# Mutating a minibinder against a HIT domain-containing protein

The target is a HIT domain-containing protein from unclassified Chloroflexota.

Target sequence: MSDNGQENCIFCKIVAGELPSAKVYEDDTVLAFLNLQQANPGHTLVVPKEHHRNIFDINEDIAADISRVAVRIARAIKTAFQPEGMNTLQNSEPAAMQSVFHYHLHLIPRYHGDDLLAFAHAPAATPDTLGTNAARIKAAL

Starting binder sequence: QNYTLSPERMRALQAEFYKEYPDLKRDSKGFFDKIYDFMYDIYKEEFGGSPEAKTAFEYGLIALLME

Modelled complex:
Amino acid sequence: MSDNGQENCIFCKIVAGELPSAKVYEDDTVLAFLNLQQANPGHTLVVPKEHHRNIFDINEDIAADISRVAVRIARAIKTAFQPEGMNTLQNSEPAAMQSVFHYHLHLIPRYHGDDLLAFAHAPAATPDTLGTNAARIKAAL
Amino acid sequence: QNYTLSPERMRALQAEFYKEYPDLKRDSKGFFDKIYDFMYDIYKEEFGGSPEAKTAFEYGLIALLME
Repeated sequence: MSDNGQENCIFCKIVAGELPSAKVYEDDTVLAFLNLQQANPGHTLVVPKEHHRNIFDINEDIAADISRVAVRIARAIKTAFQPEGMNTLQNSEPAAMQSVFHYHLHLIPRYHGDDLLAFAHAPAATPDTLGTNAARIKAAL
Repeated sequence: QNYTLSPERMRALQAEFYKEYPDLKRDSKGFFDKIYDFMYDIYKEEFGGSPEAKTAFEYGLIALLME
């Protein structure tokens, strides 16, 4: 039996150099490499070298390191490809379309008319609903 | 030489993998090694095991598993 499942995930293998990637940044904690499907040029993934499943699992300090690196890379993408905007997103669990269970922050360059993402619009919640929902989150902190 | 399988063919190999390992899920321990070995053994029979072919297979597998 191989090591635990963390060592066998595809991003763990990329971090270990056992699978190929087009790397753009690396330090002791973080690796960044291009997403294979470059719908817009410069679409980059920023991942921790340690295996953390998603936002519900990741160490706060490592998530902060990823955010700091993401800022540097986003500015480099802006210089290199001159996108008109950028999405930064991280999907957690299959209900939110996570398909690789290793935390990865997407940096997705955007241009007007590229039709890559759509958001549903919901009606505004009532003040009572907002207050109730906020209190539930605060109680769970 | 074109070593790249189409996404359709990669999905077909993945479907054969799940027939062999019907209870294995993407976040199961050992999932990657099992799907890698299963699909690469089939791939290698058609395309050989050169470093160029292996790299092309590996990119195809990464793309498949990122879907």

All structures and changes in binding described here are predictions, not measurements.

## Trial 1: p.Lys29Leu, p.Glu58Trp, p.Leu65Met and p.Met66Thr

With p.Lys29Leu, p.Glu58Trp, p.Leu65Met and p.Met66Thr in the binder, predicted affinity falls sharply. In the parent sequence, the best design so far, helix 3 rests Glu58 on target Leu19 and Pro20, Leu65 on target Ile10, and Met66 on target Phe11. Loop residue Lys29 only grazes target Asp3. The mutant cannot be placed reliably, and no single mutation can be blamed. All four are discarded.

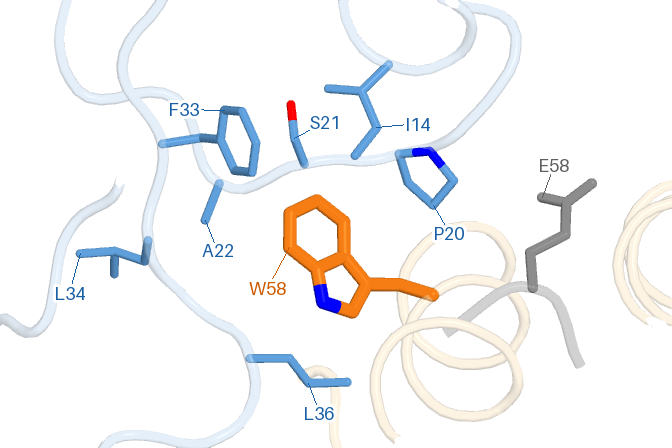
The p.Glu58Trp site near target Pro20 and Leu36, with the old side chain gray, the new one orange and target residues blue. Only one of the repeated predictions is pictured each time, with dashes for its possible hydrogen bonds; the discussion ignores those that don't recur across predictions.

## Trial 2: p.Arg26Asn, p.Gly30Asn, p.Tyr36Asp and p.Leu65Phe

Combining p.Arg26Asn, p.Gly30Asn, p.Tyr36Asp and p.Leu65Phe gives much lower predicted affinity. The binder's Arg26 and Gly30, in the loop, and Tyr36, in helix 2, originally make only glancing contacts, while Leu65 leans on target Ile10. Altered loop shape or crowding might be responsible, but there is no dependable model of the complex to check. The parent sequence stays.

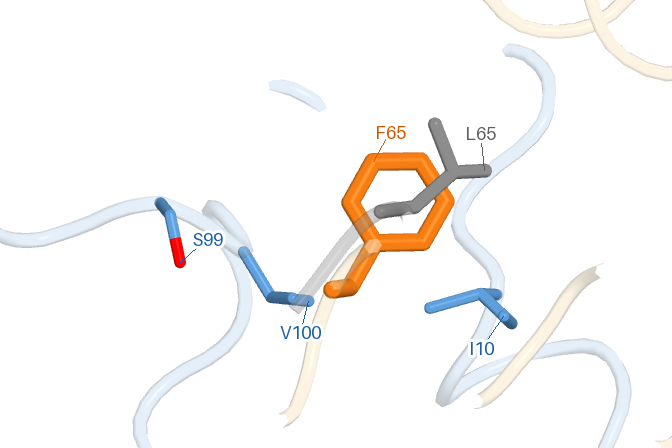
The p.Leu65Phe site with target Ile10, Ser99 and Val100.

## Trial 3: p.Leu5Met

The mutation p.Leu5Met leaves predicted affinity about the same. Neither side chain at this loop position steadily touches the target, which probably explains the tolerance. Binder Lys29 gains contact with target Glu7 to no evident benefit, and the mutation is not kept.

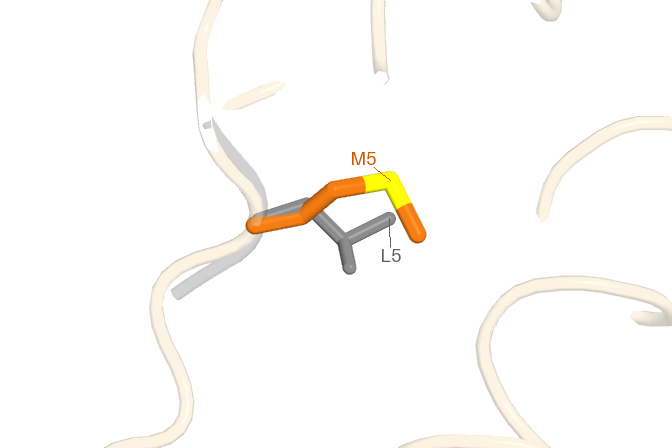
The p.Leu5Met site, with no target residue near enough to draw.

## Trial 4: p.Leu65Ile

After p.Leu65Ile, predicted affinity is essentially unchanged. Both isomers reach from helix 3 to target Ile10, suggesting that this hydrophobic contact tolerates different branching. Leucine stays.

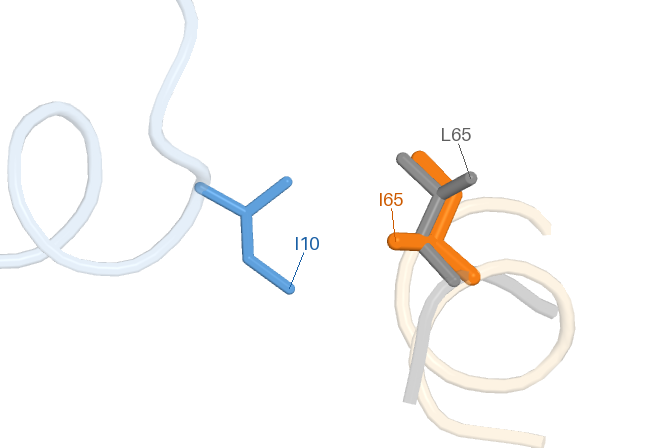
The p.Leu65Ile site beside target Ile10.

## Trial 5: p.Arg26Gly, p.Phe32Trp, p.Asp33Gln and p.Ile62Thr

Together, p.Arg26Gly, p.Phe32Trp, p.Asp33Gln and p.Ile62Thr hold predicted affinity roughly level. Binder Gly26 and Trp32 gain backbone hydrogen bonds to target Asn8. However, Trp32 loses phenylalanine's contact with target Ile10, and Thr62 keeps target Leu36 but gives up Leu19 and Pro20. Salt bridges from binder Asp33 to target Lys13 and from binder Asp27 to target Arg53 also disappear. Gains and losses may cancel, and the set is not adopted.

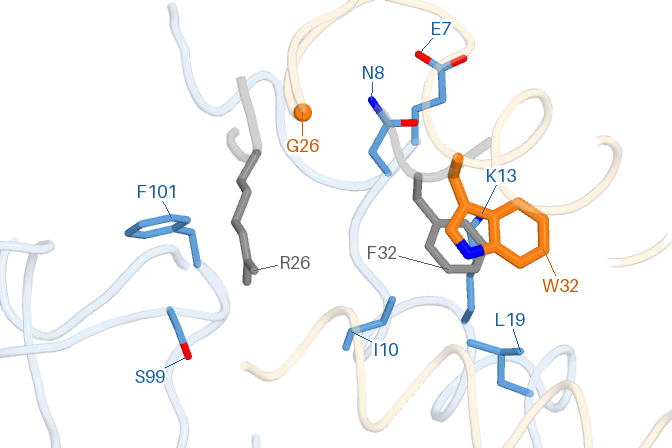
The p.Phe32Trp and p.Arg26Gly sites with target Asn8, Ile10, Lys13, Leu19 and Phe101.

## Trial 6: p.Ile62Ala

With p.Ile62Ala, predicted affinity is lower. Binder Ile62, in helix 3, covers a hydrophobic patch formed by target Leu19, Pro20 and Leu36. Alanine's methyl group is probably too short to do the same, although the mutant's placement is too uncertain to confirm this. Isoleucine is retained.

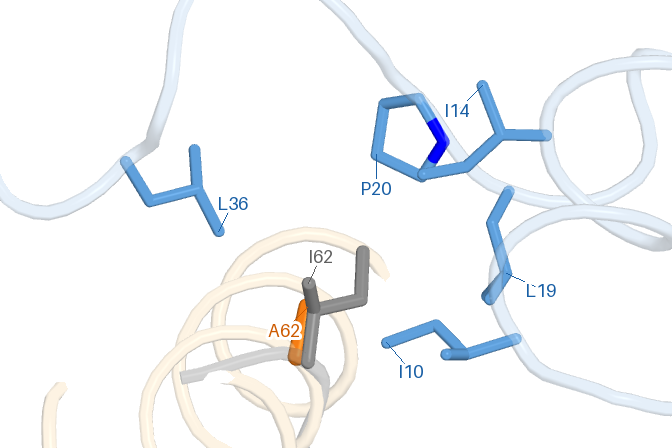
The p.Ile62Ala site among target Leu19, Pro20 and Leu36.

## Trial 7: p.Lys29Asn

On introducing p.Lys29Asn, predicted affinity rises sharply. This loop residue does little directly, trading a faint contact with target Asp3 for one with Glu7. Around it, however, binder Arg26 and Phe31 gain backbone hydrogen bonds to target Asn8, and binder Gly30 gains one to target Glu7. The salt bridges from binder Asp27 and Asp33 are lost.

Asparagine readily adopts turn conformations, so it may help the loop present its backbone to the target. This design becomes the parent sequence.

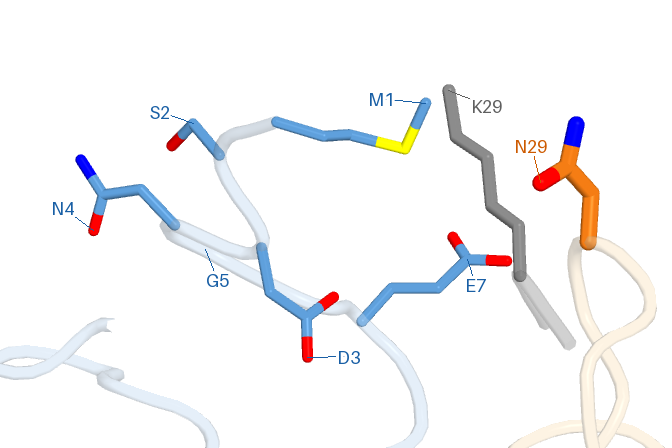
The p.Lys29Asn site near target Asp3, Asn4 and Glu7.

## Trial 8: p.Tyr59Asp

The mutation p.Tyr59Asp makes predicted affinity far lower. Binder Tyr59 extends from helix 3 across target Pro20, Ser21 and Leu36. The mutant has no trustworthy bound arrangement, but a short, charged aspartate would be expected to cover less of this largely nonpolar surface and be costly to bury. Tyrosine stays.

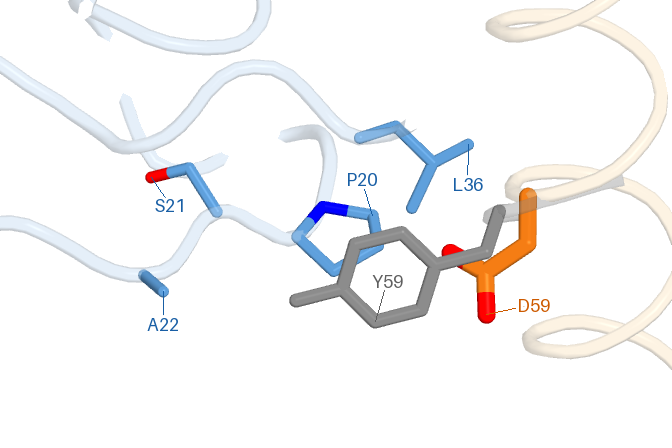
The p.Tyr59Asp site facing target Pro20, Ser21, Ala22 and Leu36.

## Trial 9: p.Arg26Tyr, p.Phe31Pro, p.Thr55Ile and p.Tyr59Phe

When p.Arg26Tyr, p.Phe31Pro, p.Thr55Ile and p.Tyr59Phe are combined, predicted affinity falls. Binder Phe59 preserves tyrosine's contacts, while Ile55 meets target Pro20 more loosely than threonine does. Binder positions 26, 28 and 31 lose their backbone hydrogen bonds to target Asn8, as does Gly30 to target Glu7, although the Asp33 salt bridge returns.

Proline has no backbone amide hydrogen to donate, making it a plausible but unproven cause at the start of helix 2. None of the mutations is kept.

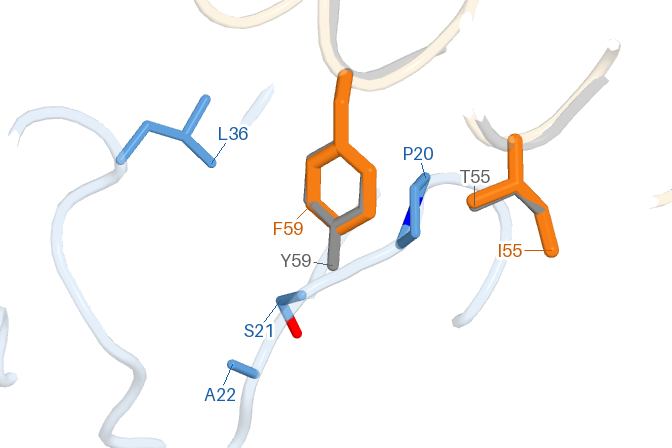
The p.Tyr59Phe and p.Thr55Ile sites with target Pro20, Ser21 and Leu36.

## Trial 10: p.Met66Ser

With p.Met66Ser, predicted affinity is higher. Near the end of helix 3, serine keeps methionine's backbone hydrogen bond to target Ser99 but sheds its contacts with target Phe11 and Val100. The contacts do not explain the gain, though they suggest that bulk is unnecessary here. Ser66 joins the parent sequence.

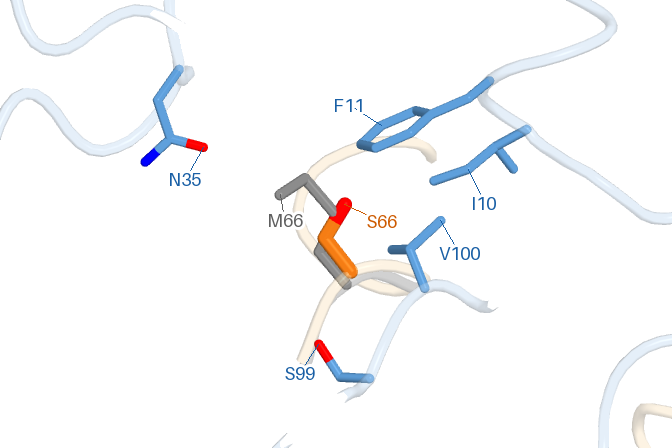
The p.Met66Ser site near target Phe11, Ser99 and Val100.

## Trial 11: p.Gly60Asp

Following p.Gly60Asp, predicted affinity falls steeply. Neither residue at this helix 3 position has a lasting target contact. Yet binder Gly30, Phe31 and Phe32 lose their backbone hydrogen bonds to the target's Glu7 and Asn8 stretch, while the Asp27 and Asp33 salt bridges re-form. Adding a charged side chain may disturb the binder's own packing and shift its loop. Glycine is retained.

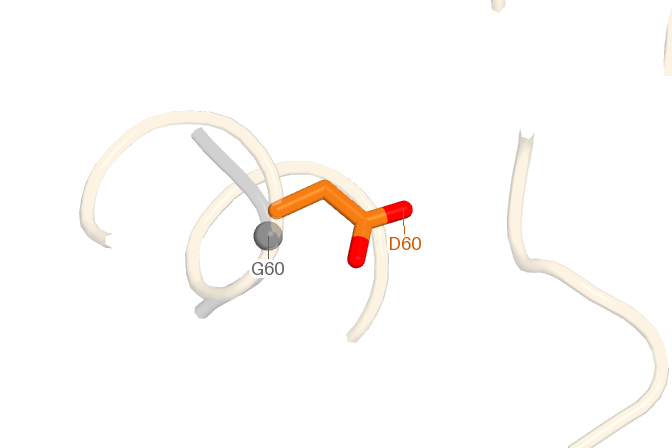
The p.Gly60Asp site, with no target residue close enough to show.

## Trial 12: p.Glu58Phe

For p.Glu58Phe, predicted affinity is much lower. Despite its charge, binder Glu58 lies against target Leu19 and Pro20, presumably using its methylene groups while its carboxylate stays in water. A rigid ring may not fit there, which would also agree with the tryptophan in trial 1. Neither mutant yields a reliable complex, so this remains an inference. Glutamate stays.

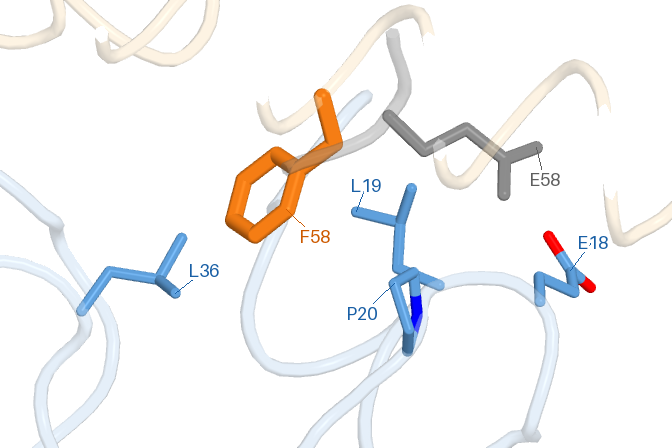
The p.Glu58Phe site beside target Glu18, Leu19, Pro20 and Leu36.

## Trial 13: p.Phe32Trp

With p.Phe32Trp alone, predicted affinity falls a long way. Binder Phe32, in helix 2, nestles among target Asn8, Ile10, Lys13 and Leu19 and makes a backbone hydrogen bond to Asn8. How the mutant would sit is unclear. Tryptophan is tolerated in trial 5, with a different loop and a smaller residue at binder position 62, so room for its larger ring may depend on the neighbours. The mutation is dropped.

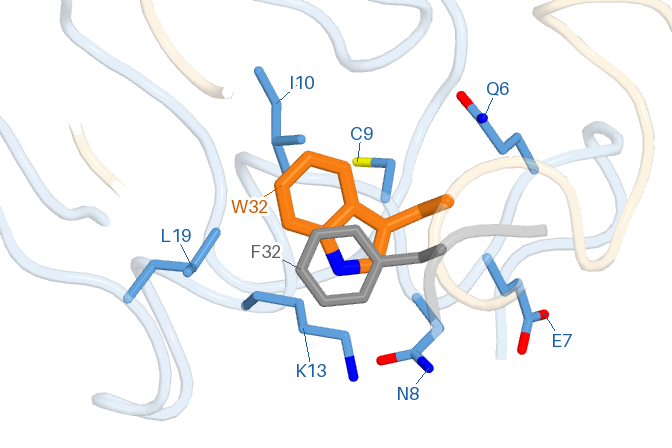
The p.Phe32Trp site among target Asn8, Ile10, Lys13 and Leu19.

## Trial 14: p.Asp27Ser, p.Asn29Lys, p.Phe31Leu and p.Ile35Leu

The set p.Asp27Ser, p.Asn29Lys, p.Phe31Leu and p.Ile35Leu gives higher predicted affinity. In the binder's loop, Ser27 exchanges aspartate's contacts with target Met1 and Ser2 for light ones with Asp3, Glu7 and Asn8. Lys29 settles against target Glu7, which asparagine only brushes. In helix 2, Leu31 keeps the backbone hydrogen bond to target Asn8, and position 35 still makes no steady contact.

Removing a negative charge and adding a positive one may suit this acidic stretch of the target, though no mutation is isolated. Lysine's return also shows that the loop's hydrogen bonds can form without Asn29. All four mutations are carried forward.

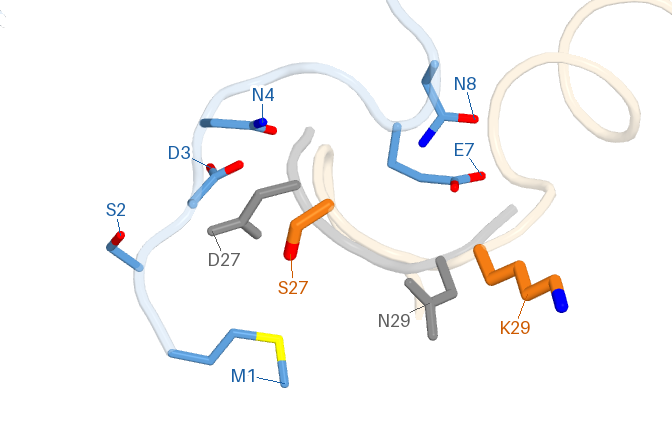
The p.Asp27Ser and p.Asn29Lys sites with target Met1, Ser2, Asp3, Glu7 and Asn8.

## Trial 15: p.Ala63Met

After p.Ala63Met, predicted affinity hardly moves. Alanine in helix 3 just reaches target Leu36, whereas methionine lies against both Leu36 and Gln37. The cost of ordering a flexible side chain may offset the added contact. The parent sequence keeps alanine.

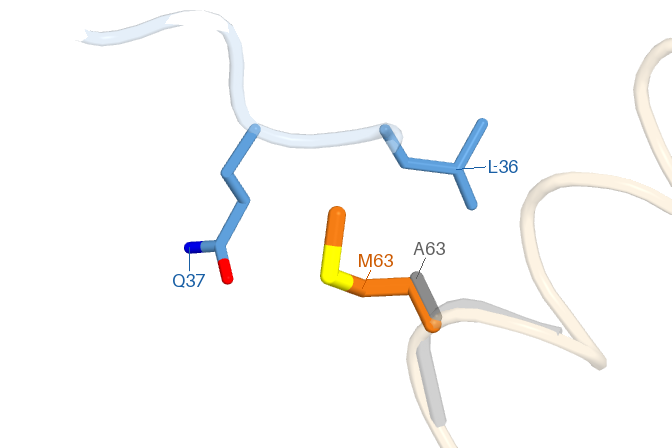
The p.Ala63Met site next to target Leu36 and Gln37.

## Trial 16: p.Ile62Ser

The mutation p.Ile62Ser yields lower predicted affinity. Isoleucine's packing against target Leu19, Pro20 and Leu36 gives way to marginal contacts with Ile10, Leu19 and Leu36. Serine, like alanine, seems too small for this patch. Threonine, tolerated among the mutations of trial 5, at least shares isoleucine's branching. Ile62 stays.

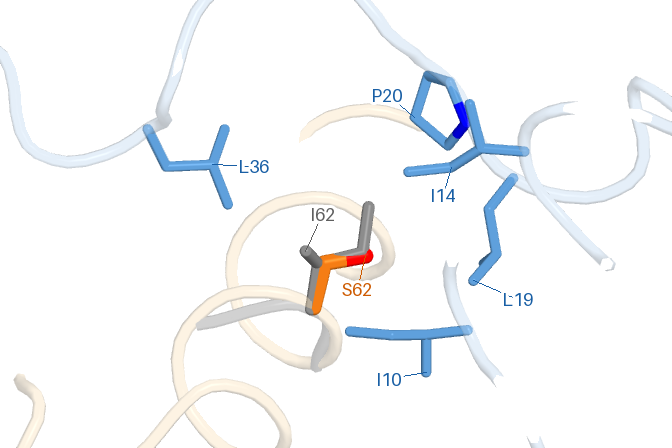
The p.Ile62Ser site with target Ile10, Leu19, Pro20 and Leu36.

## Trial 17: p.Phe32Asn

With p.Phe32Asn, predicted affinity falls greatly. Binder Asn32 still touches target Asn8 and adds a hydrogen bond to its backbone, but the ring's contacts with target Ile10, Lys13 and Leu19 vanish. Binder Asp33 regains its salt bridge to target Lys13. These polar gains apparently cannot replace the lost hydrophobic packing, and phenylalanine is retained.

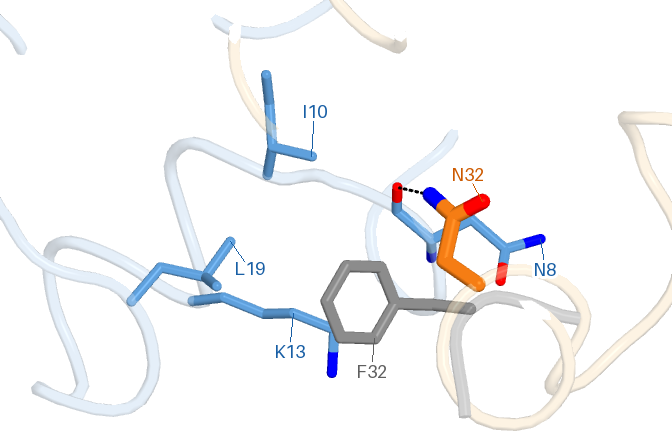
The p.Phe32Asn site with target Asn8, Ile10, Lys13 and Leu19.

## The final design

The best design comes from trial 14, with far higher predicted affinity than the start. It carries p.Asp27Ser, p.Phe31Leu, p.Ile35Leu and p.Met66Ser, with position 29 back to lysine, and its interface is modelled with confidence.

Final binder sequence: QNYTLSPERMRALQAEFYKEYPDLKRSSKGLFDKLYDFMYDIYKEEFGGSPEAKTAFEYGLIALLSE

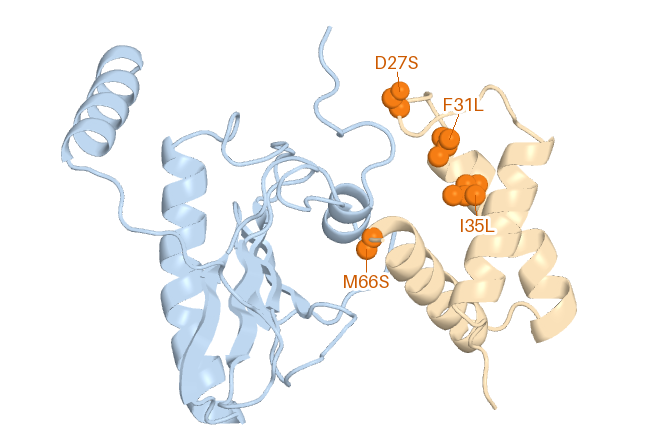
The whole final complex, with the target pale blue, the binder pale orange and side chains that differ from the start as orange spheres.

## What this target wants from a binder

The predictions favor a binder whose residues 26 to 32 form backbone hydrogen bonds with target Glu7 and Asn8, perhaps helped by a less acidic loop. Designs with this network generally fare better than those with salt bridges to target Lys13 and Arg53.

They also favor well-fitted nonpolar contacts. Phenylalanine at binder position 32 suits the site between target Ile10, Lys13 and Leu19. Over target Leu19, Pro20 and Leu36, the binder does best with slender glutamate at 58, an aromatic ring at 59 and branched, hydrophobic isoleucine at 62, flanked by Thr55. Leucine or isoleucine at 65 covers target Ile10, and a small serine at 66 suffices for the backbone bond to target Ser99.

The predictions argue against shrinking binder position 62 to alanine or serine, placing a ring at 58, putting aspartate at 59 or 60, or swapping Phe32 alone for asparagine or tryptophan. Proline at 31 is also suspect, though it is tested only alongside other mutations.